# A minibinder interface on the ascorbate-specific IIA component

The binder covers a surface formed by two helices and their adjoining loops on the ascorbate-specific IIA component of the PTS system from Enterobacterales. This surface mixes histidines, an arginine and exposed leucines with polar side chains and accessible backbone. All structures and binding effects described here are computed predictions rather than measurements.

Target sequence: MSIDAILDQRWQYCHQPLSWRHAIHLACQPLISESKVNASYPLHIIDALKQDKQDFVVSEGVLLVFAQPENGVISKRGEASVLKCDKPVVLQNGSEVSLIIVLSAGTQAEMNTLHQQIEGWLEMNNCREHLMQATSQNMLGSRIQAGSRMH

Starting binder, 87 residues: MTESEKVQEKIEEVLRLMRDGKLGSEADYQALMELFRQFIDAARAEGKQNFEIADMIIEIVYDTAQNEPLAAIILQRLFKLFPAVFN

Predicted structure:
């Protein structure tokens, strides 16, 4: 499944400073509104971040988060949502992130595939750097669309 | 102390009582939602924007409830009742 289909126009730019819990809720909102996950999904992600048993920061400034398929996932296929923040979000452990990508999938195997796909997309053709440079909703969208066409 | 701060203290007391199992009826949840409405109204009158108010509410709930199932119930009701704040 293409990056375009996985993202399905779900990207947001936020100019305002956010607490990290608010950022997770905001990043999940497109998935919730489209019934890909239920309203409990961000709460499970927040719990996973509080437990700090897994490193969700995949590179400097980039948070790639998910919860388990049984924890509120409705859509069986891989889905994703992007939030780019103007002001860094400070996680509970002190890490600063500006790009937050929420993943959901119906099985662990599909999550593993989705995670590898998104990481690969971010690493190709300076996609991560281009997204990190975005300063508006329109710029973020243009950068995402350019990056997904090169895949 | 600002009006929103006075209402926040009342919210935090109700949340602590719910956390401790001393409140939990439907009437208690309705009273809590009315306190959040008063908080939102006061914060707006004090010049806060909806993103700021949403941030404050989410942090109040998580910091005070300290209980993911309780926080989930409260936030789901808030999202339904006050979509302009959280959308």
């Amino acid at each position: 499944m293409s990056i375009d289909a996985i993202l399905d126009q779900r990207w947001q730019y936020c100019h305002q400073p956010l607490s990290w819990r608010h950022a997770i809720h905001l990043a999940c909102q497109p998935l919730i509104s489209e019934s890909k996950v239920n309203a409990s999904y961000p709460l499970h992600i927040i719990d996973a971040l509080k437990q700090d048993k897994q490193d969700f920061v995949v590179s400097e400034g980039v948070l790639l988060v998910f919860a388990q398929p049984e924890n509120g996932v409705i859509s069986k296929r891989g889905e994703a949502s992007v939030l780019k923040c103007d002001k860094p979000v400070v996680l509970q452990n002190g890490s600063e992130v500006s790009l937050i990508i929420v993943l959901s999938a119906g099985t662990q195997a599909e999550m593993n595939t989705l995670h590898q796909q998104i990481e690969g997309w971010l690493e190709m053709n300076n996609c991560r750097e281009h997204l990190m440079q975005a300063t508006s909703q329109n710029m973020l969208g243009s950068r995402i669309q350019a990056g997904s066409r090169m895949h | 102390m600002t009006e929103s701060e006075k209402v926040q203290e009342k919210i935090e007391e109700v949340l602590r009582l719910m956390r401790d199992g001393k409140l939990g009826s439907e009437a208690d949840y309705q009273a809590l939602m009315e306190l959040f409405r008063q908080f939102i109204d006061a914060a707006r009158a004090e010049g806060k924007q909806n993103f700021e108010i949403a941030d404050m509410i989410i942090e109040i709930v998580y910091d005070t409830a300290q209980n993911e199932p309780l926080a989930a119930i409260i936030l789901q009701r808030l999202f339904k009742l006050f979509p302009a704040v959280f959308n």

The target's Gln16 to Ser19 loop leads into a helix bearing Arg21, His22, His25 and Leu26, beside a patch formed by Ala39, Ser40 and Leu43. The binder faces these with helices 3 and 4. Every target residue discussed is numbered 50 or lower, and every binder residue 51 or higher. Each variant is built on and compared with the working design, the best so far.

## Side chains around the target's histidines

Phe51Leu + Tyr62Leu is predicted to bind about as tightly as the start and is not kept. On helix 3, Leu51 retains the contact with target Gln16 and adds Leu18 and His22. Leu62 still meets Arg21 but loses the tyrosine's hydrogen bond to His25 and its packing against Leu43 and Ile46. Gains and losses may cancel.

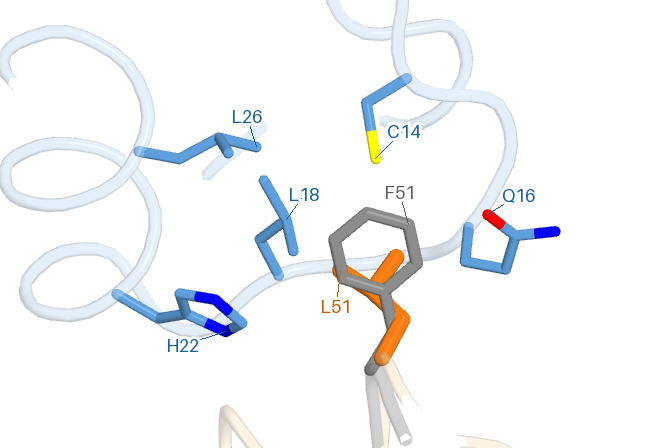
Phe51Leu near target Gln16, Leu18 and His22, with the old side chain gray, the new one orange and target residues blue. In every panel, a dashed line is a polar contact in that particular model; the text goes by what most predictions agree on, which may be fewer bonds.

Phe79Asn, on helix 4, is predicted to bind more weakly and is dropped. The phenylalanine lies against target His25, whereas the variant cannot be placed reliably. A small amide probably makes a poor replacement for that aromatic surface.

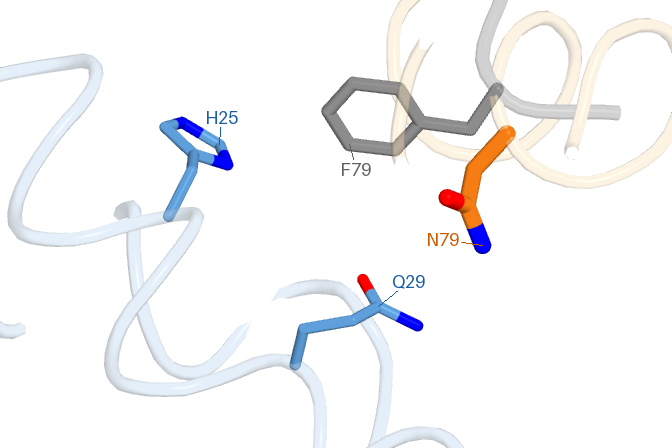
Phe79Asn beside target His25 and Gln29.

With Ile58Arg, the binder is predicted to bind far more weakly. Ile58 on helix 3 nestles among target Arg21, His22 and His25, and no dependable arrangement emerges for the variant. A long, positive side chain plausibly crowds this site and repels Arg21.

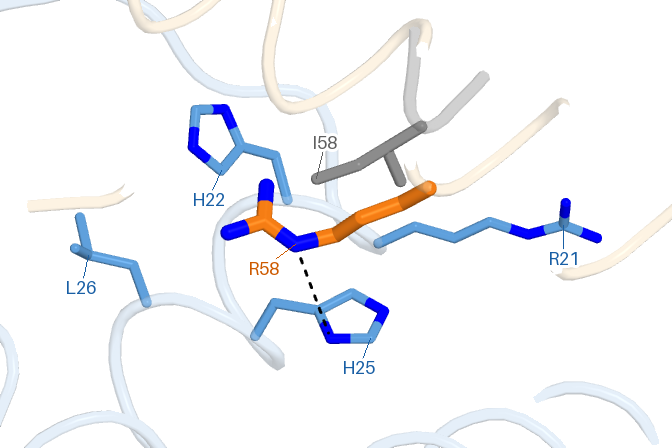
Ile58Arg among target Arg21, His22, His25 and Leu26.

Ile58Thr is also predicted to bind more weakly, so isoleucine stays. The bound geometry is again uncertain. Threonine shares isoleucine's branching but introduces a hydroxyl, suggesting that this site prefers a nonpolar partner.

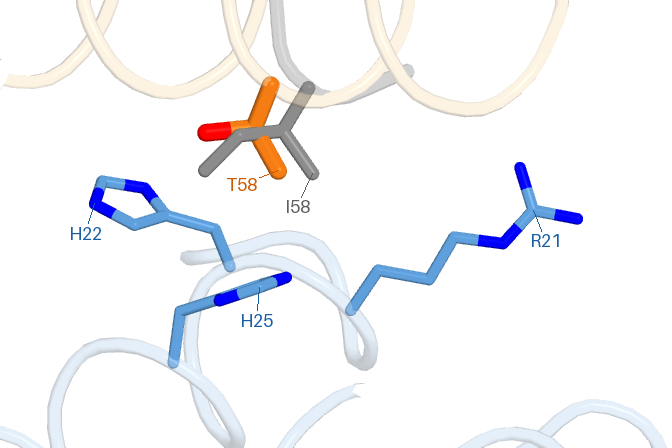
Ile58Thr with target Arg21, His22 and His25.

## The surface from His22 to Leu43

Ala54Gly + Ala71Glu is predicted to bind far more tightly and becomes the working design. Position 54 on helix 3 only grazes target His22, before and after. On helix 4, Ala71 has no persistent partner, while Glu71 reaches target Leu43, presumably with its methylene groups. Binder Phe51, Glu68 and Ala72 also gain contacts with Pro17, Leu43 and Ser40, respectively. The binder may settle more closely, but neither substitution can be credited alone.

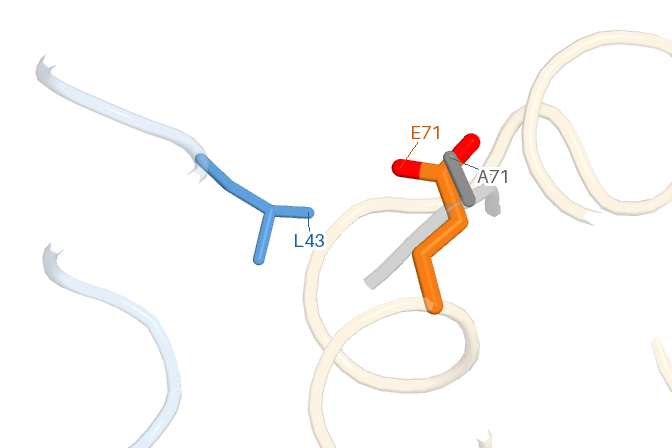
Ala71Glu next to target Leu43.

Leu75Phe, on helix 4, is predicted to bind more tightly and is carried forward. Both side chains rest on target His25, so the contacts do not explain the gain. A flat ring may cover the imidazole better.

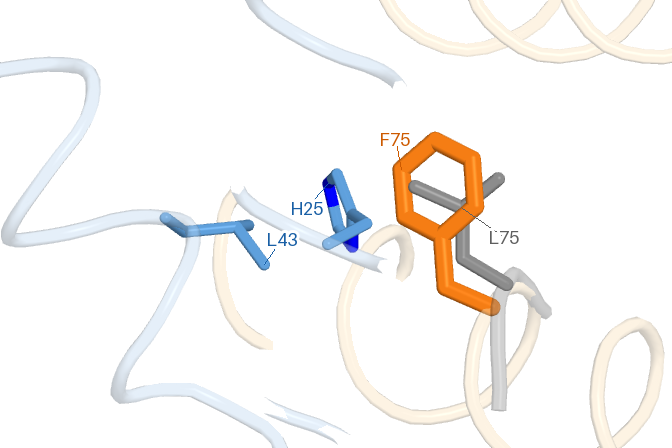
Leu75Phe with target His25 and Leu43.

## The target's Pro17 to Ser19 loop

With Asp55Asn on helix 3, the design is predicted to bind more tightly, and the substitution is kept. Aspartate already hydrogen bonds to the target's Ser19 backbone and the Ser19 and His22 side chains. Asparagine preserves these, adds a bond to the Pro17 backbone and lies against Leu18. Its amide can donate a hydrogen bond to a backbone carbonyl, which a carboxylate cannot, and this probably underlies the improvement.

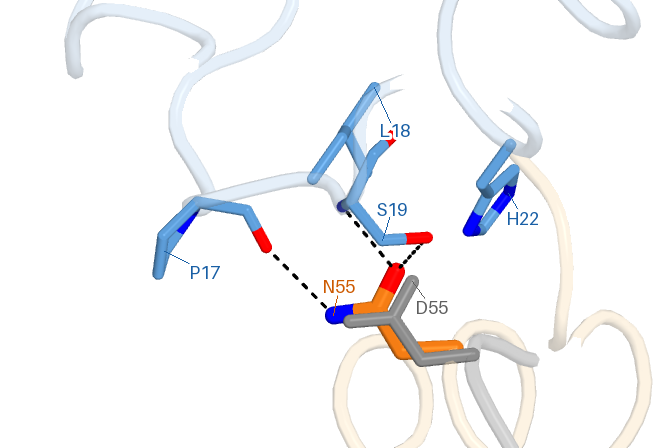
Asp55Asn beside target Pro17, Leu18, Ser19 and His22.

## The target's Arg21 helix and the binder's tail

Ile58Val + Tyr62Gly + Phe86Met is predicted to bind more tightly, and all three enter the working design. Val58 keeps target Arg21 and His22 but releases His25. Gly62 gives up the tyrosine's broad packing and His25 hydrogen bond, merely brushing Arg21. In the terminal loop, Met86 keeps a backbone hydrogen bond to His22 without the former ring contact.

Elsewhere, binder Glu68 gains a hydrogen bond to Ser40, Phe75 reaches Leu43, and Phe79 meets Leu26. Less bulk on helix 3 may let helix 4 sit closer, although the individual contributions are unresolved.

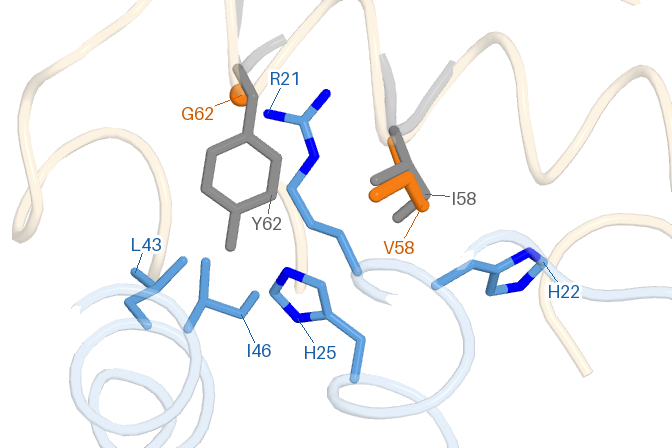
Ile58Val + Tyr62Gly facing target Arg21, His22, His25, Leu43 and Ile46.

Phe75Ala + Met86Phe is predicted to bind more weakly and is set aside. Ala75 loses target Leu43 and scarcely reaches His25, while Phe86 recovers its packing against His22. Binder Asn87 also loses Leu26. Removing the ring at 75 is a plausible cause, but the tail may contribute.

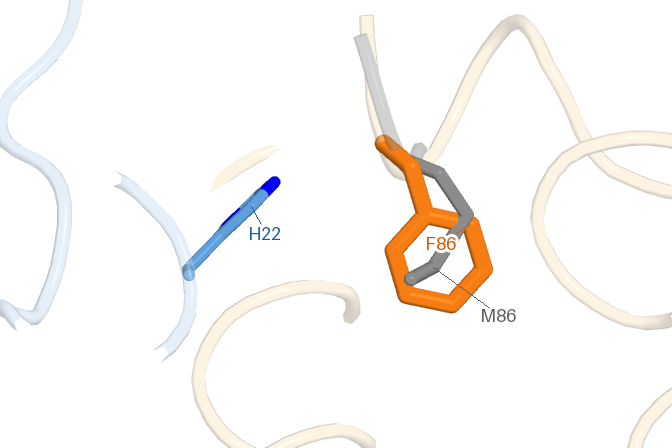
Met86Phe beside target His22.

## Charged edges and the neighboring loop

Glu59Asp + Gly62His + Ala72Lys leaves predicted binding about the same and is not adopted. On helix 3, Asp59 turns a marginal contact with target Arg21 into a salt bridge, while His62 meets Arg21 and Ile46 and hydrogen bonds to His25. On helix 4, Lys72 keeps Ala39 but loses Ser40. Binder Phe79 and Asn87 both release Leu26, possibly offsetting the gains.

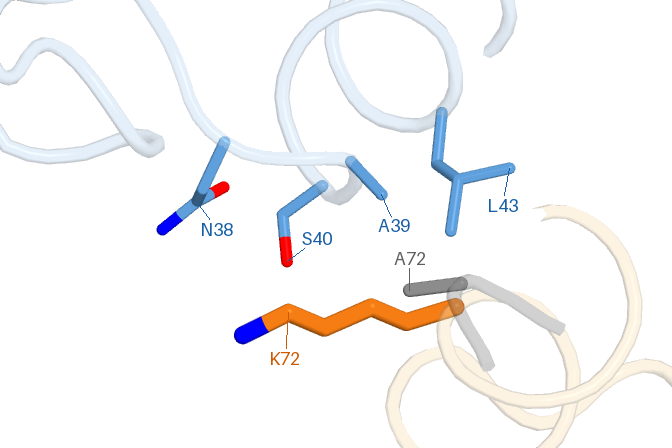
Ala72Lys near target Ala39, Ser40 and Leu43.

Glu59Gln makes no appreciable difference to predicted binding, so glutamate stays. Either side chain only skims target Arg21, suggesting that the negative charge contributes little.

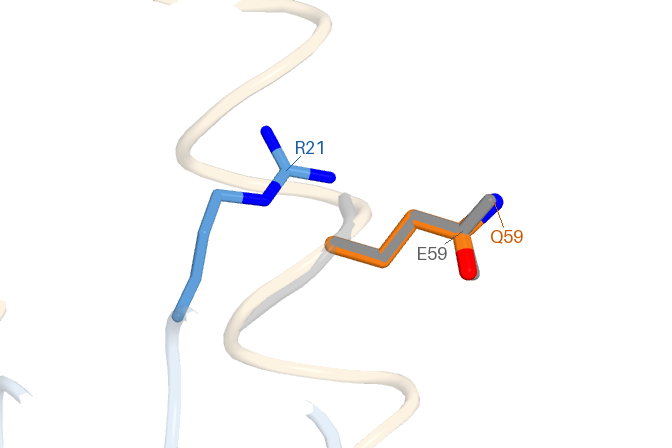
Glu59Gln opposite target Arg21.

Phe51Tyr + Glu68Lys + Met86Leu is predicted to bind about as tightly as the working design, which stands. Tyr51 preserves the packing against target Gln16 and Pro17. Leu86 preserves the bond to His22, as expected for an interaction made by the backbone. On helix 4, Lys68 retains Leu43 and His44 but exchanges the Ser40 hydrogen bond for a salt bridge with Asp47, perhaps an even trade.

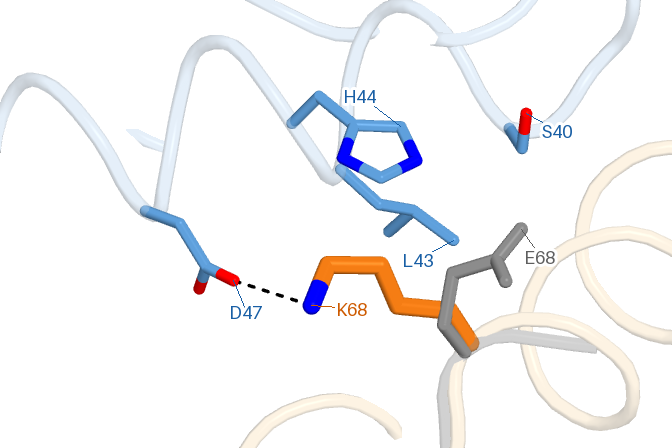
Glu68Lys with target Ser40, Leu43, His44 and Asp47.

For Glu59Asp alone, predicted binding is essentially unchanged, and the substitution is not retained. Aspartate pairs with target Arg21, which glutamate hardly reaches. The cost of stripping water from both charges may cancel the benefit of this salt bridge.

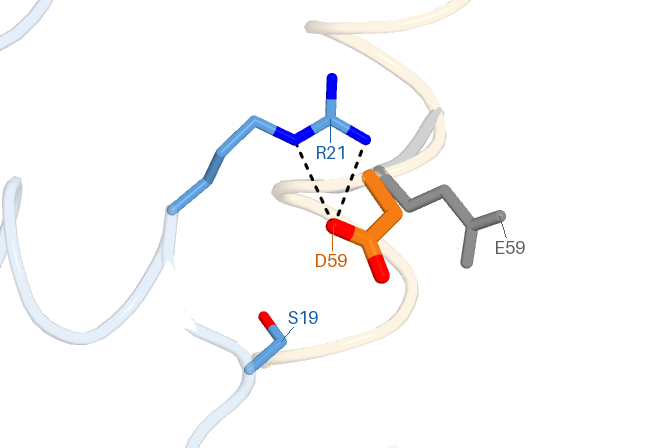
Glu59Asp near target Ser19 and Arg21.

Asn55Tyr + Glu59Trp is predicted to bind far more weakly and is discarded. The variant has no trustworthy placement, so its contacts are unknown. Tyrosine probably cannot reproduce the compact hydrogen bonding of Asn55 to the target loop, and tryptophan may add crowding near Arg21. Either or both could be responsible.

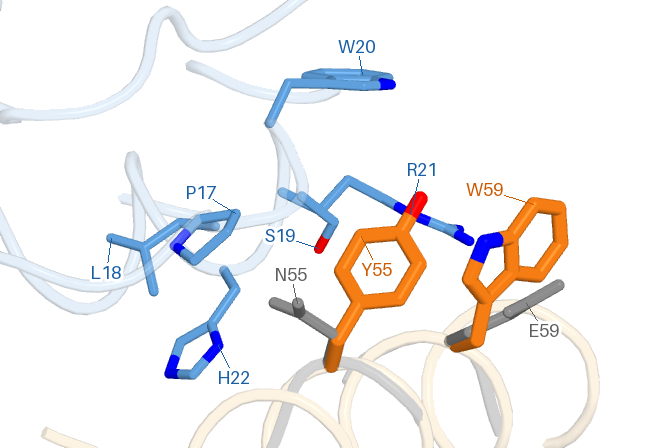
Asn55Tyr + Glu59Trp laid onto the working design's pose, beside target Pro17 through His22.

Glu59Asp + Glu71Met is predicted to bind with similar strength, leaving the working design as it is. The salt bridge to target Arg21 reappears, and methionine rests on Leu43 as glutamate does. Reach may therefore matter more than charge at position 71.

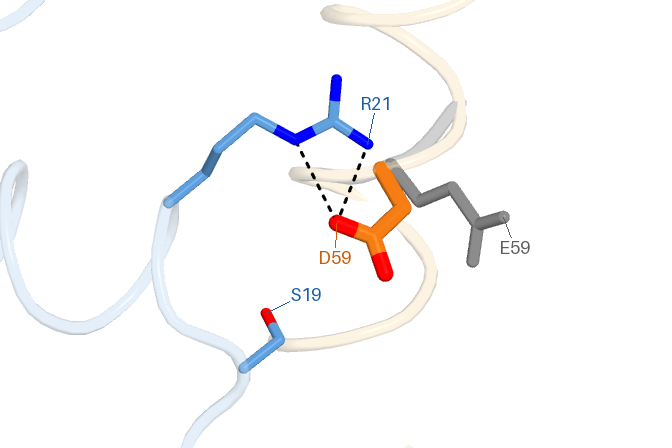
Glu59Asp with target Ser19 and Arg21.

With Phe51Arg + Val58Ala + Glu59Arg, the binder is predicted to bind far more weakly, and none is kept. Arg51 retains target Gln16 and Pro17 and adds Leu18. Ala58 holds His22 but loses Arg21, and Arg59 has no lasting partner. Binder Phe75 also loses Leu43, and Asn87 loses Leu26. Thinner packing and positive charge near Arg21 are both plausible causes that this variant cannot separate.

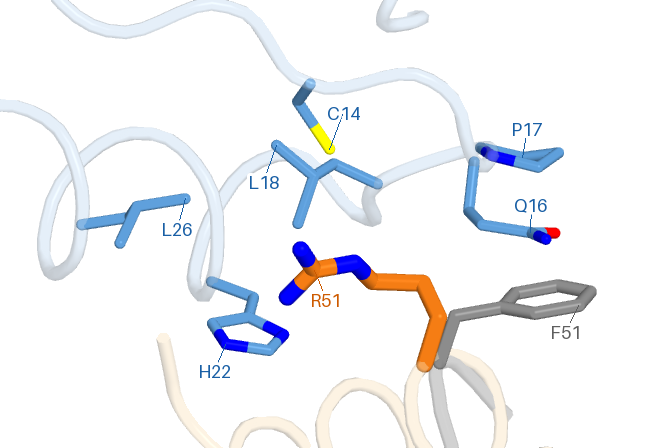
Phe51Arg near target Gln16, Pro17, Leu18 and His22.

## The interface as a whole

The best design carries Ala54Gly + Asp55Asn + Ile58Val + Tyr62Gly + Ala71Glu + Leu75Phe + Phe86Met. It is predicted to bind far more tightly than the start, with a confidently modelled interface.

Final sequence: MTESEKVQEKIEEVLRLMRDGKLGSEADYQALMELFRQFIDAARAEGKQNFEIGNMIVEIVGDTAQNEPLEAIIFQRLFKLFPAVMN

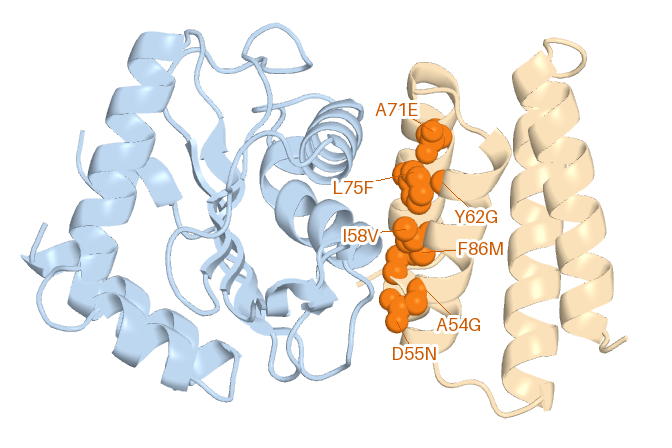
The final complex, with the target pale blue, the binder pale orange and side chains that differ from the start shown as orange spheres.

On helix 3, the predictions favor asparagine at binder position 55, bonding to the target's loop and His22, and a branched, nonpolar residue at 58 against Arg21 and His22. On helix 4, they favor aromatic rings at 75 and 79 across His25, Leu26 and Leu43. A side chain at 71 long enough to reach Leu43 and glycines at 54 and 62 are favored too, though only tested in combination.

Positions 51, 68 and 86 appear to tolerate some variation, and a salt bridge from 59 brings no predicted advantage. The predictions disfavor polar or charged residues at 58, variants that replace the helix 4 rings with small side chains, bulky aromatics at 55 and 59 together, and arginines at 51 and 59 combined with alanine at 58.